# Redesigning a minibinder for a Streptomyces oxidoreductase

## The starting design

The starting design is a 65-residue minibinder with three strands and a helix. It lies against an NAD(P)-dependent oxidoreductase from an unclassified Streptomyces, possibly one domain of the enzyme.

Target: MQPFFDVIGSRTWRLGERPEQTNIVKILGNHLIACAIQSLGEAVSLAEGAGVDSGQFVELLTSTLFPGAVYAGYGSMIAERRYQPAGFTTILGRKDLHLALDAATDHDTPLPIGQLLHAVFDQAIADGHGADDWAVIAEQQPRRPPTAKDRDRGIGQPG

Starting binder: NGDYEIKSWINPIPGVYVLFATVHHKSSGTIILKAFETKDKSKKKQKKKIEQLAEEAIEDIEAND

In silico complex, binder last:
């Protein structure tokens, strides 16, 4: 009898022999997610500006080119402008970005997108979005006019 | 036990959670990472699954060492 877990079980990797290798995998996973969020924010913004419905745009791409929870989940959040409750806050996102940039320096391995994201996260926190989900960085892009639902969530409020 | 150091984290992706466990076997230096994806929001069940992943990693180390 084949173990049931061979079909739906966990996946396993041998990372190496130094505990810092675990931290690097964690930090870089979060870095790649932040990159995906930023790129989704840019794409949704441009799609909206071109008259493409952002919900349809996200559904189209995540059912074809970009299957996976990161793109589908964060794409949906951005299209709907839904940043509360936070799954992972902007404050925590900036902390993890700083860890990635520190690791880049320690290993003499540049992260140019990480440098760009540094300014983006700083601006989001300065704008008062520290407790929102880190996907809120997408709101720094031009967006469709806010709906009543967006305004109920605090999006597009005056001042 | 004290020959194994366990670390874990959770990525709360919208609509799903990715659970990670690493086990560092101090005697050999080996580090094994296990990952599991779930929609279960229960922190108690997520913790239990992480413990299971860590136990599986220890078993893998002991079976191959």
């Amino acid at each position: 009898m084949q173990p049931f877990f061979d079909v739906i079980g966990s996946r396993t990797w041998r990372l190496g022999e130094r505990p810092e290798q675990t931290n690097i995998v964690k930090i870089l996973g979060n870095h790649l997610i932040a990159c995906a969020i930023q790129s989704l924010g840019e794409a949704v913004s441009l799609a909206e500006g071109a008259g493409v419905d952002s919900g349809q745009f996200v559904e189209l791409l995540t059912s074809t080119l970009f299957p996976g929870a990161v793109y589908a989940g964060y794409g949906s959040m951005i299209a709907e402008r839904r940043y509360q409750p936070a799954g992972f806050t902007t404050i925590l996102g900036r902390k993890d970005l700083h860890l990635a940039l520190d690791a880049a320096t320690d290993h003499d391995t540049p992260l140019p997108i990480g440098q760009l994201l540094h300014a983006v996260f700083d601006q989001a926190i300065a704008d008062g979005h520290g407790a929102d989900d880190w996907a809120v960085i997408a709101e720094q892009q031009p967006r469709r006019p806010p709906t009543a639902k967006d305004r109920d969530r605090g999006i597009g409020q005056p001042g | 036990n004290g020959d194994y150091e366990i670390k874990s984290w959770i990525n709360p992706i919208p609509g799903v959670y990715v659970l990670f466990a690493t086990v560092h076997h101090k005697s050999s230096g080996t580090i094994i990472l296990k990952a599991f994806e779930t929609k279960d929001k229960s922190k108690k069940k997520q913790k239990k699954k992480i413990e299971q992943l860590a136990e599986e990693a220890i078993e893998d180390i002991e079976a191959n060492d």

All structures and effects on binding described here are computed, not measured.

The binder's third strand pairs with a target strand, with I31, L33 and A35 making backbone hydrogen bonds along the target's R11 to G16. Binder residues W9 to P14 reach mainly toward the target's helices, while binder E56 hydrogen-bonds to target S10. Each variant is compared with the parent sequence, the best design so far, and substituted positions always belong to the binder.

## V to F at position 16, E to Y at position 56

These substitutions render the binder less potent in the prediction. In the parent, V16 grazes target A69 and E56 hydrogen-bonds to target S10. Either larger aromatic side chain might crowd its surroundings, but the variant has no reliable placement to inspect.

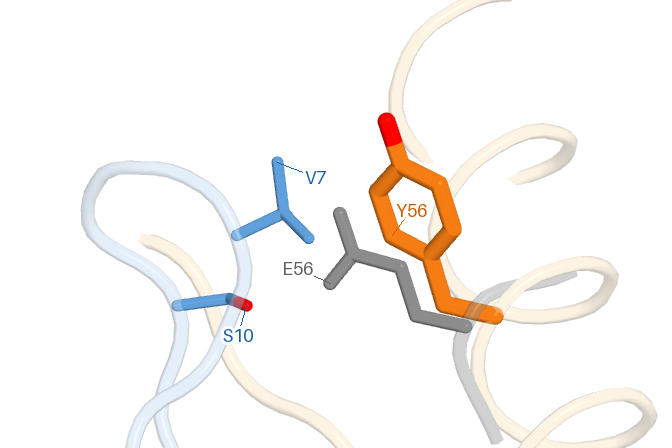
E to Y at position 56 beside target V7 and S10, with the old side chain gray, the new one orange and target residues blue. In every panel, a dashed line is a polar contact in that particular model; the text goes by what most predictions agree on, which may be fewer bonds.

## K to S at position 7, H to R at position 24

Think of this pair as neutral for predicted binding. Serine trades lysine's faint contacts with target P19 and N23 for one with target T22, while arginine rests on target P19 as histidine does. Little changes, and the parent is kept.

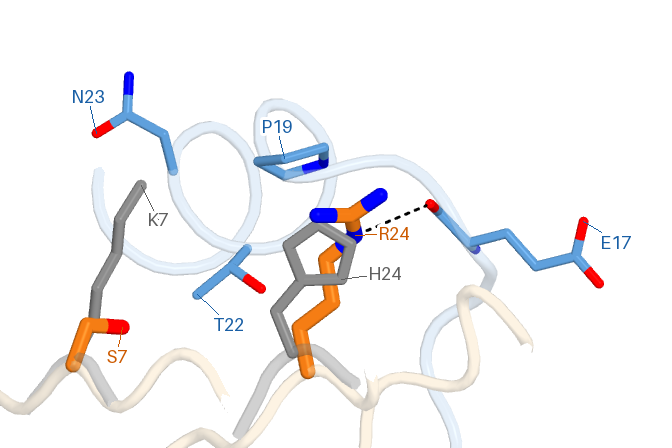
K to S at position 7 and H to R at position 24, with target E17, P19, T22 and N23.

## N to S at position 11, T to W at position 30, K to Y at position 34, L to T at position 53

Versus the parent sequence, this variant is predicted to be much the weaker binder. It replaces the hydrogen-bonding partners of target N30 and T12, binder N11 and K34, and puts a bulky ring near target R14 and G16. Its position is uncertain, and no single substitution can be blamed.

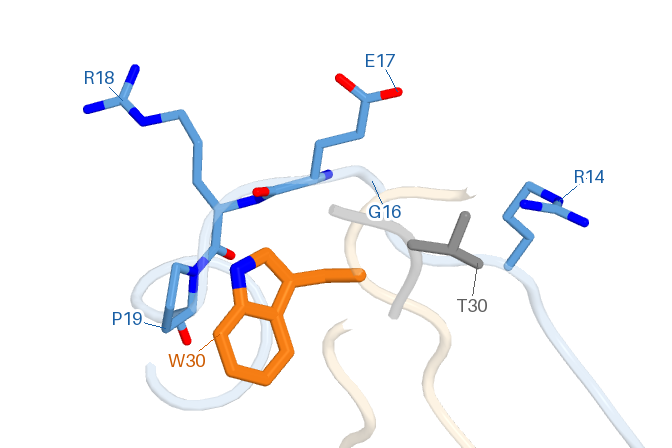
T to W at position 30, laid onto the parent's pose, with target R14 and G16 to P19.

## P to S at position 14, E to T at position 56

This pair probably impairs binding, according to the model, which cannot place the variant firmly. The parent's loop residue P14 sits against target G73, Y74 and M77. Serine offers less nonpolar surface and less rigidity, while threonine may fall short of target S10.

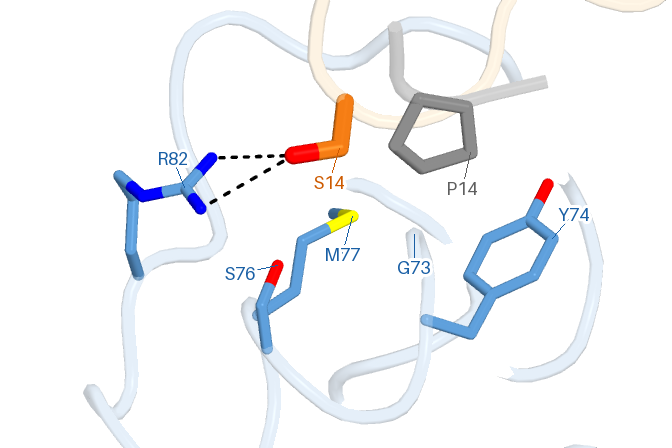
P to S at position 14, with target G73, Y74 and M77.

## H to R at position 25, I to V at position 31

Should these substitutions be made, recognition of the target is expected to continue essentially unaltered. Position 25 makes no lasting contact either way. Valine, branched like isoleucine, keeps the backbone bonds to target L15 and G16 and the packing along L15 to R18. The parent stays.

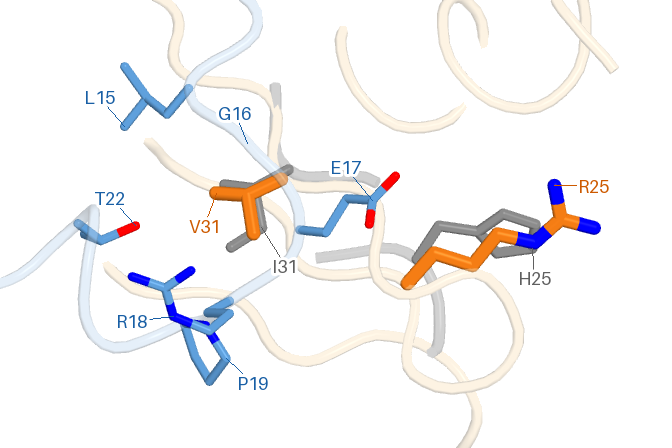
H to R at position 25 and I to V at position 31, with target L15 to P19.

## P to F at position 14, L to S at position 53

When you put this pair into the binder, predicted affinity falls and its placement becomes unreliable. Phenylalanine is nonpolar but may not fit proline's spot against target G73, Y74 and M77. Helical L53 only brushes target S10, so serine might instead disturb the binder's own packing.

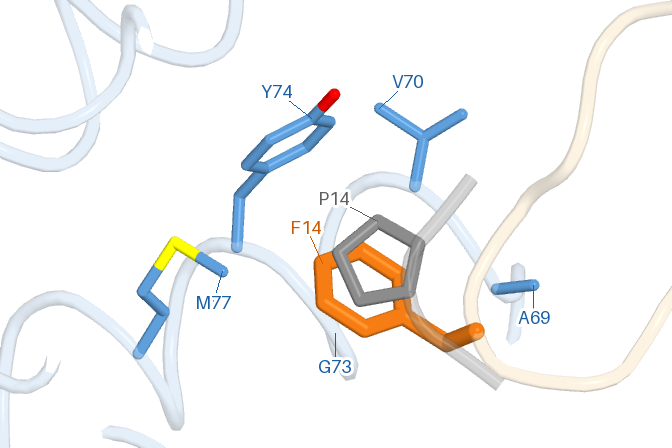
P to F at position 14, with target A69, V70, G73, Y74 and M77.

## E to D at position 5, K to P at position 7, V to I at position 18, K to E at position 48

These substitutions render the binder less potent in the model, with no settled position. Of the original residues only K7 reaches the target, lightly, at P19 and N23, so contacts explain little. Proline lacks a backbone NH and may disrupt the binder's first strand.

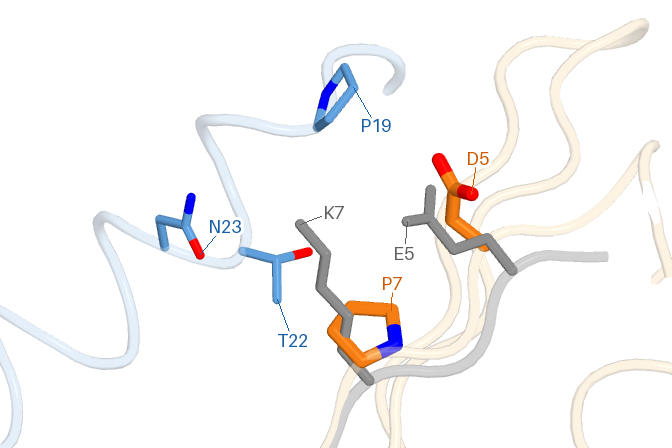
E to D at position 5 and K to P at position 7, with target P19, T22 and N23.

## I to Y at position 31, L to Y at position 53

Think of this pair as a major downgrade to predicted binding. I31 holds one end of the strand pairing, at target L15 and G16, and L53 lies near target S10. Tyrosine may be too bulky at either site, though no dependable complex emerges to show it.

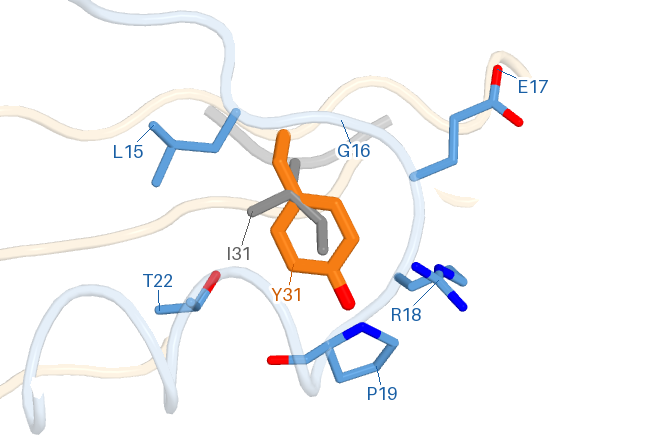
I to Y at position 31, with target L15 to P19 and T22.

## P to L at position 12, D to N at position 60

Versus the parent sequence, this variant is modelled as a far weaker binder, with uncertain placement. D60 only skims target T12, whereas P12 rests on target G87. Leucine could loosen the backbone that presents binder I13 and P14, although the lost charge at position 60 may also matter.

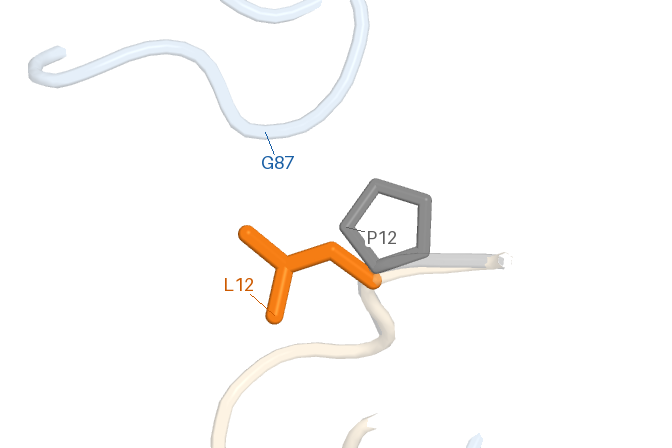
P to L at position 12, with target G87.

## W to F at position 9, P to V at position 12, T to Q at position 22, A to S at position 35

This set probably impairs binding, and the model finds no secure arrangement. In the parent, W9 covers target T22 and K26, P12 meets G87, the binder's T22 meets the target's T22, and A35 lies against W13. With all these surfaces altered together, the cause remains open.

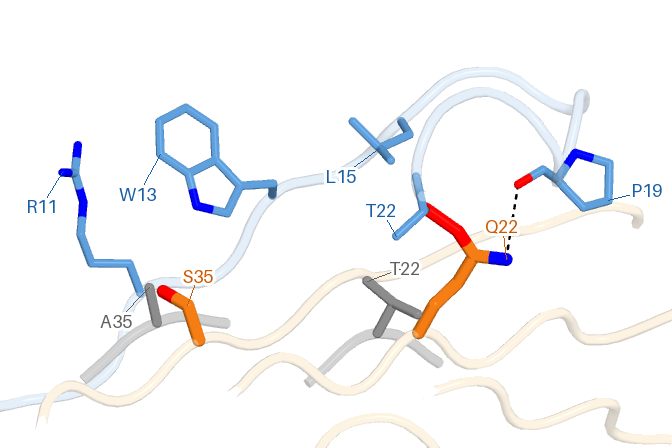
T to Q at position 22 and A to S at position 35, with target R11, W13 and T22.

## T to S at position 22, K to V at position 45, K to A at position 47

Should these substitutions be made, recognition is predicted to improve. Serine keeps threonine's packing against target T22 and adds a hydrogen bond to it, perhaps because the smaller side chain orients its hydroxyl more freely. Binder K7 also settles onto target T22 and hydrogen-bonds to N23. Positions 45 and 47 stay clear of the target but could contribute indirectly. This variant becomes the parent.

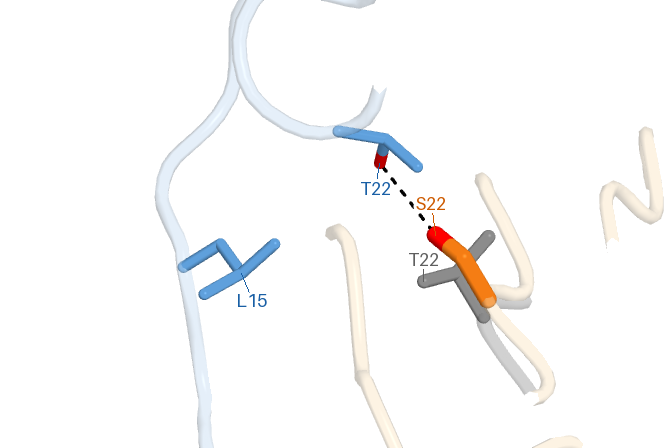
T to S at position 22, with target L15 and T22.

## H to R at position 24, K to I at position 49

When you put this pair into the binder, computed affinity rises. Arginine again preserves the contact with target P19. Isoleucine brushes target V7, which lysine does not, and binder Q52 and L53 now pack there too. Binder K7 loses its bond to target N23, and I31 releases E17 and R18. Since R24 appeared earlier in a neutral variant, the nonpolar gain around V7 is the likelier explanation. Both substitutions carry forward.

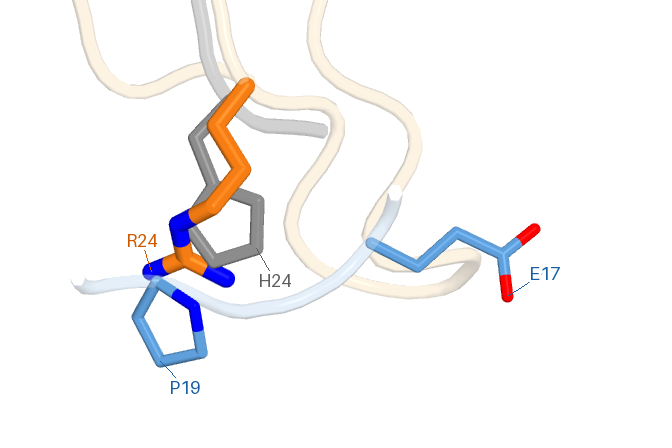
H to R at position 24, with target E17 and P19.

## V to I at position 18, H to R at position 25, F to V at position 36, K to E at position 48

These substitutions render the binder more potent in the prediction. Valine keeps phenylalanine's contacts with target V7 and S10 but leaves G9. Next to it, binder E37 gains packing and backbone pairing with target I8, and T38 hydrogen-bonds to the backbone of D6. A smaller, strand-favoring residue may let the pairing extend.

Position 48 moves from target Q2 to F5, binder Q52 and L53 leave V7, and positions 18 and 25 remain out of contact. All are retained, including I18 and E48, which earlier shared a weaker variant.

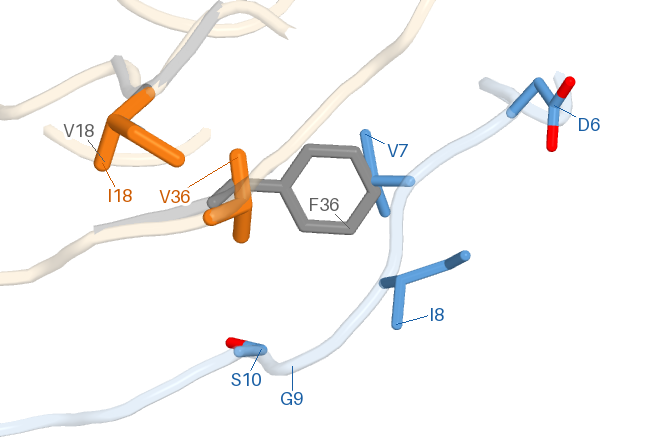
V to I at position 18 and F to V at position 36, with target D6 to S10.

## E to D at position 37, E to N at position 56

Think of this pair as an upgrade to predicted binding. Aspartate gives up glutamate's contacts with target I8, and binder T38 releases D6, so the extended pairing appears dispensable. E56 has no lasting contact in this parent, while N56 grazes target V7. Binder Q52 and L53 return to V7 as V36 and I49 leave it. These exchanges do not clearly explain the gain. The variant becomes the parent.

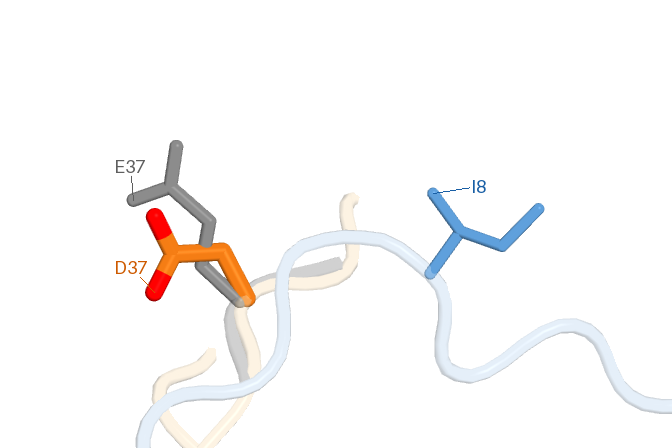
E to D at position 37, with target I8.

## W to R at position 9, T to Y at position 30, I to N at position 31, E to H at position 48

Versus the parent sequence, this variant is expected to bind far more weakly, and it cannot be placed reliably. Arginine brings positive charge toward target K26, and asparagine removes nonpolar surface beside target L15. Either could hurt, as could tyrosine near target R14 or histidine beside F5.

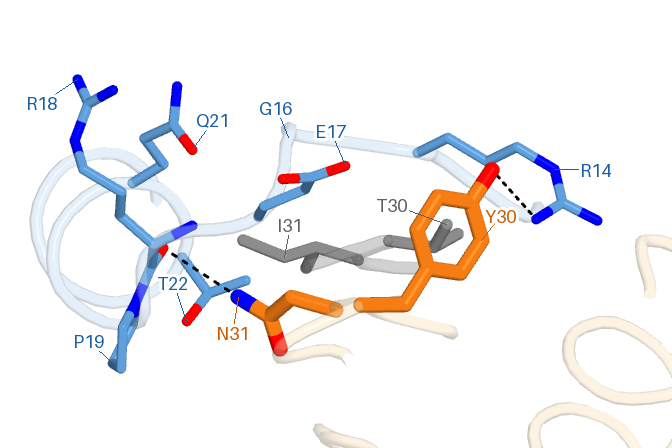
T to Y at position 30 and I to N at position 31, with target R14 and G16 to P19.

## P to I at position 14, K to Y at position 34

This pair probably impairs binding severely, and the modelled binder shifts. Isoleucine keeps target G73 and Y74 but loses M77. Tyrosine packs against target F5, T12 and R14 but lacks lysine's hydrogen bond to T12. Binder I13 gains target I33 and F88, and F20 gains L15, while K7, W9 and P12 lose T22, K26 and G87 respectively. The new packing apparently cannot replace the original fit.

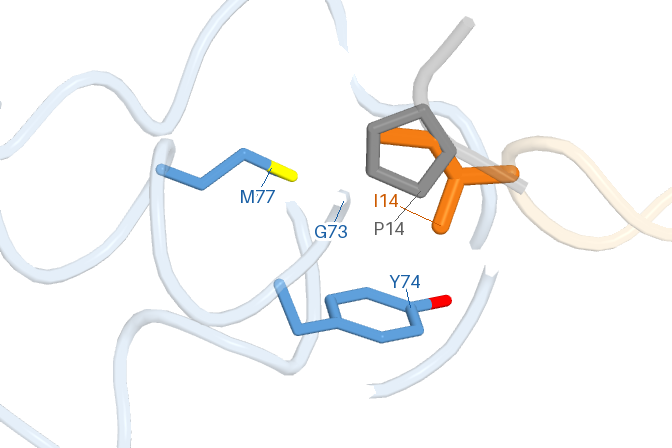
P to I at position 14, with target G73, Y74 and M77.

## E to D at position 51, L to H at position 53

Should these substitutions be made, recognition is predicted to deteriorate sharply, leaving no dependable pose. E51 has no regular target contact, whereas L53 now packs against target V7. Polar histidine may suit that nonpolar contact poorly, and aspartate may weaken the helix.

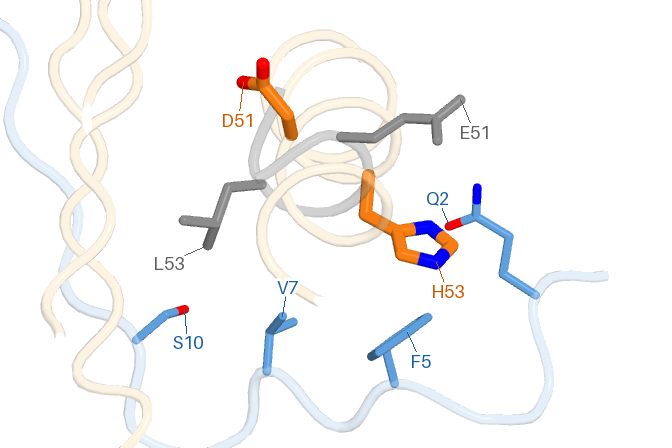
E to D at position 51 and L to H at position 53, laid onto the parent's pose, with target F5, V7 and S10.

## W to Y at position 9, D to T at position 60

When you put this pair into the binder, predicted affinity falls steeply. Tyrosine retains target K26 but loses T22, which binder K7 also releases. Threonine drops aspartate's faint contact with target T12, and binder I31 regains target E17. The smaller ring may be unable to span the helix surface that tryptophan covers, though position 60 could share the blame.

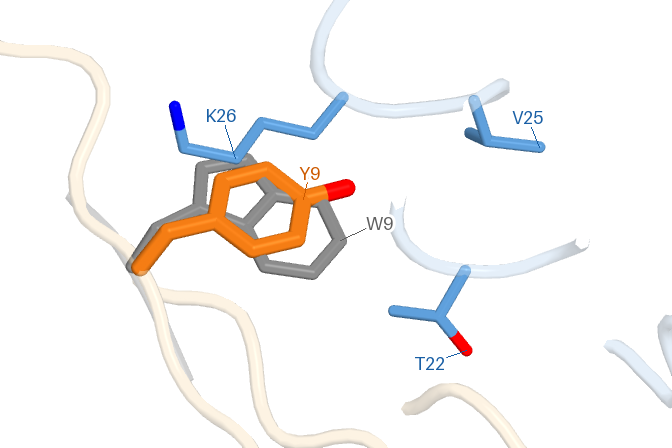
W to Y at position 9, with target T22, V25 and K26.

## The final design and what the target wants

The best design is the parent that acquired D37 and N56. It is predicted to bind far better than the start, with a confidently modelled interface.

Final binder: NGDYEIKSWINPIPGVYILFASVRRKSSGTIILKAVDTKDKSKKVQAEIIEQLAENAIEDIEAND

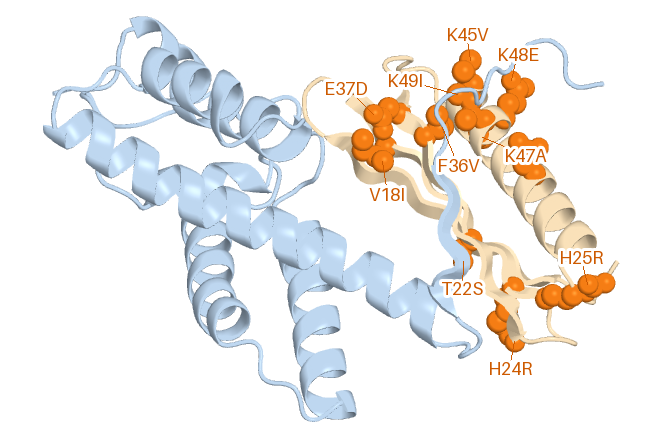
The final complex, with the target pale blue, the binder pale orange and side chains that differ from the start as orange spheres.

The predictions favor a binder strand paired with target R11 to G16 through positions 31, 33 and 35. They suit isoleucine or valine at 31, nonpolar L33 and A35 against target W13, and K34 hydrogen-bonding to target T12. Along the target's helices, they favor the broad ring of W9 across T22 and K26, polar N11 at N30, nonpolar I13 against A69, V70 and Y74, and small, polar S22 bonded to T22. Rigid prolines at binder positions 12 and 14 meet target G87 and the patch of G73, Y74 and M77. The binder's helix adds L53 and Q52 against target V7, and E48 against F5.

The predictions argue against replacing W9, either interface proline or L53, and against aromatic residues at binder positions 30, 31 and 34. Because substitutions always come in groups, these are patterns across variants, and the share of any single residue remains an inference.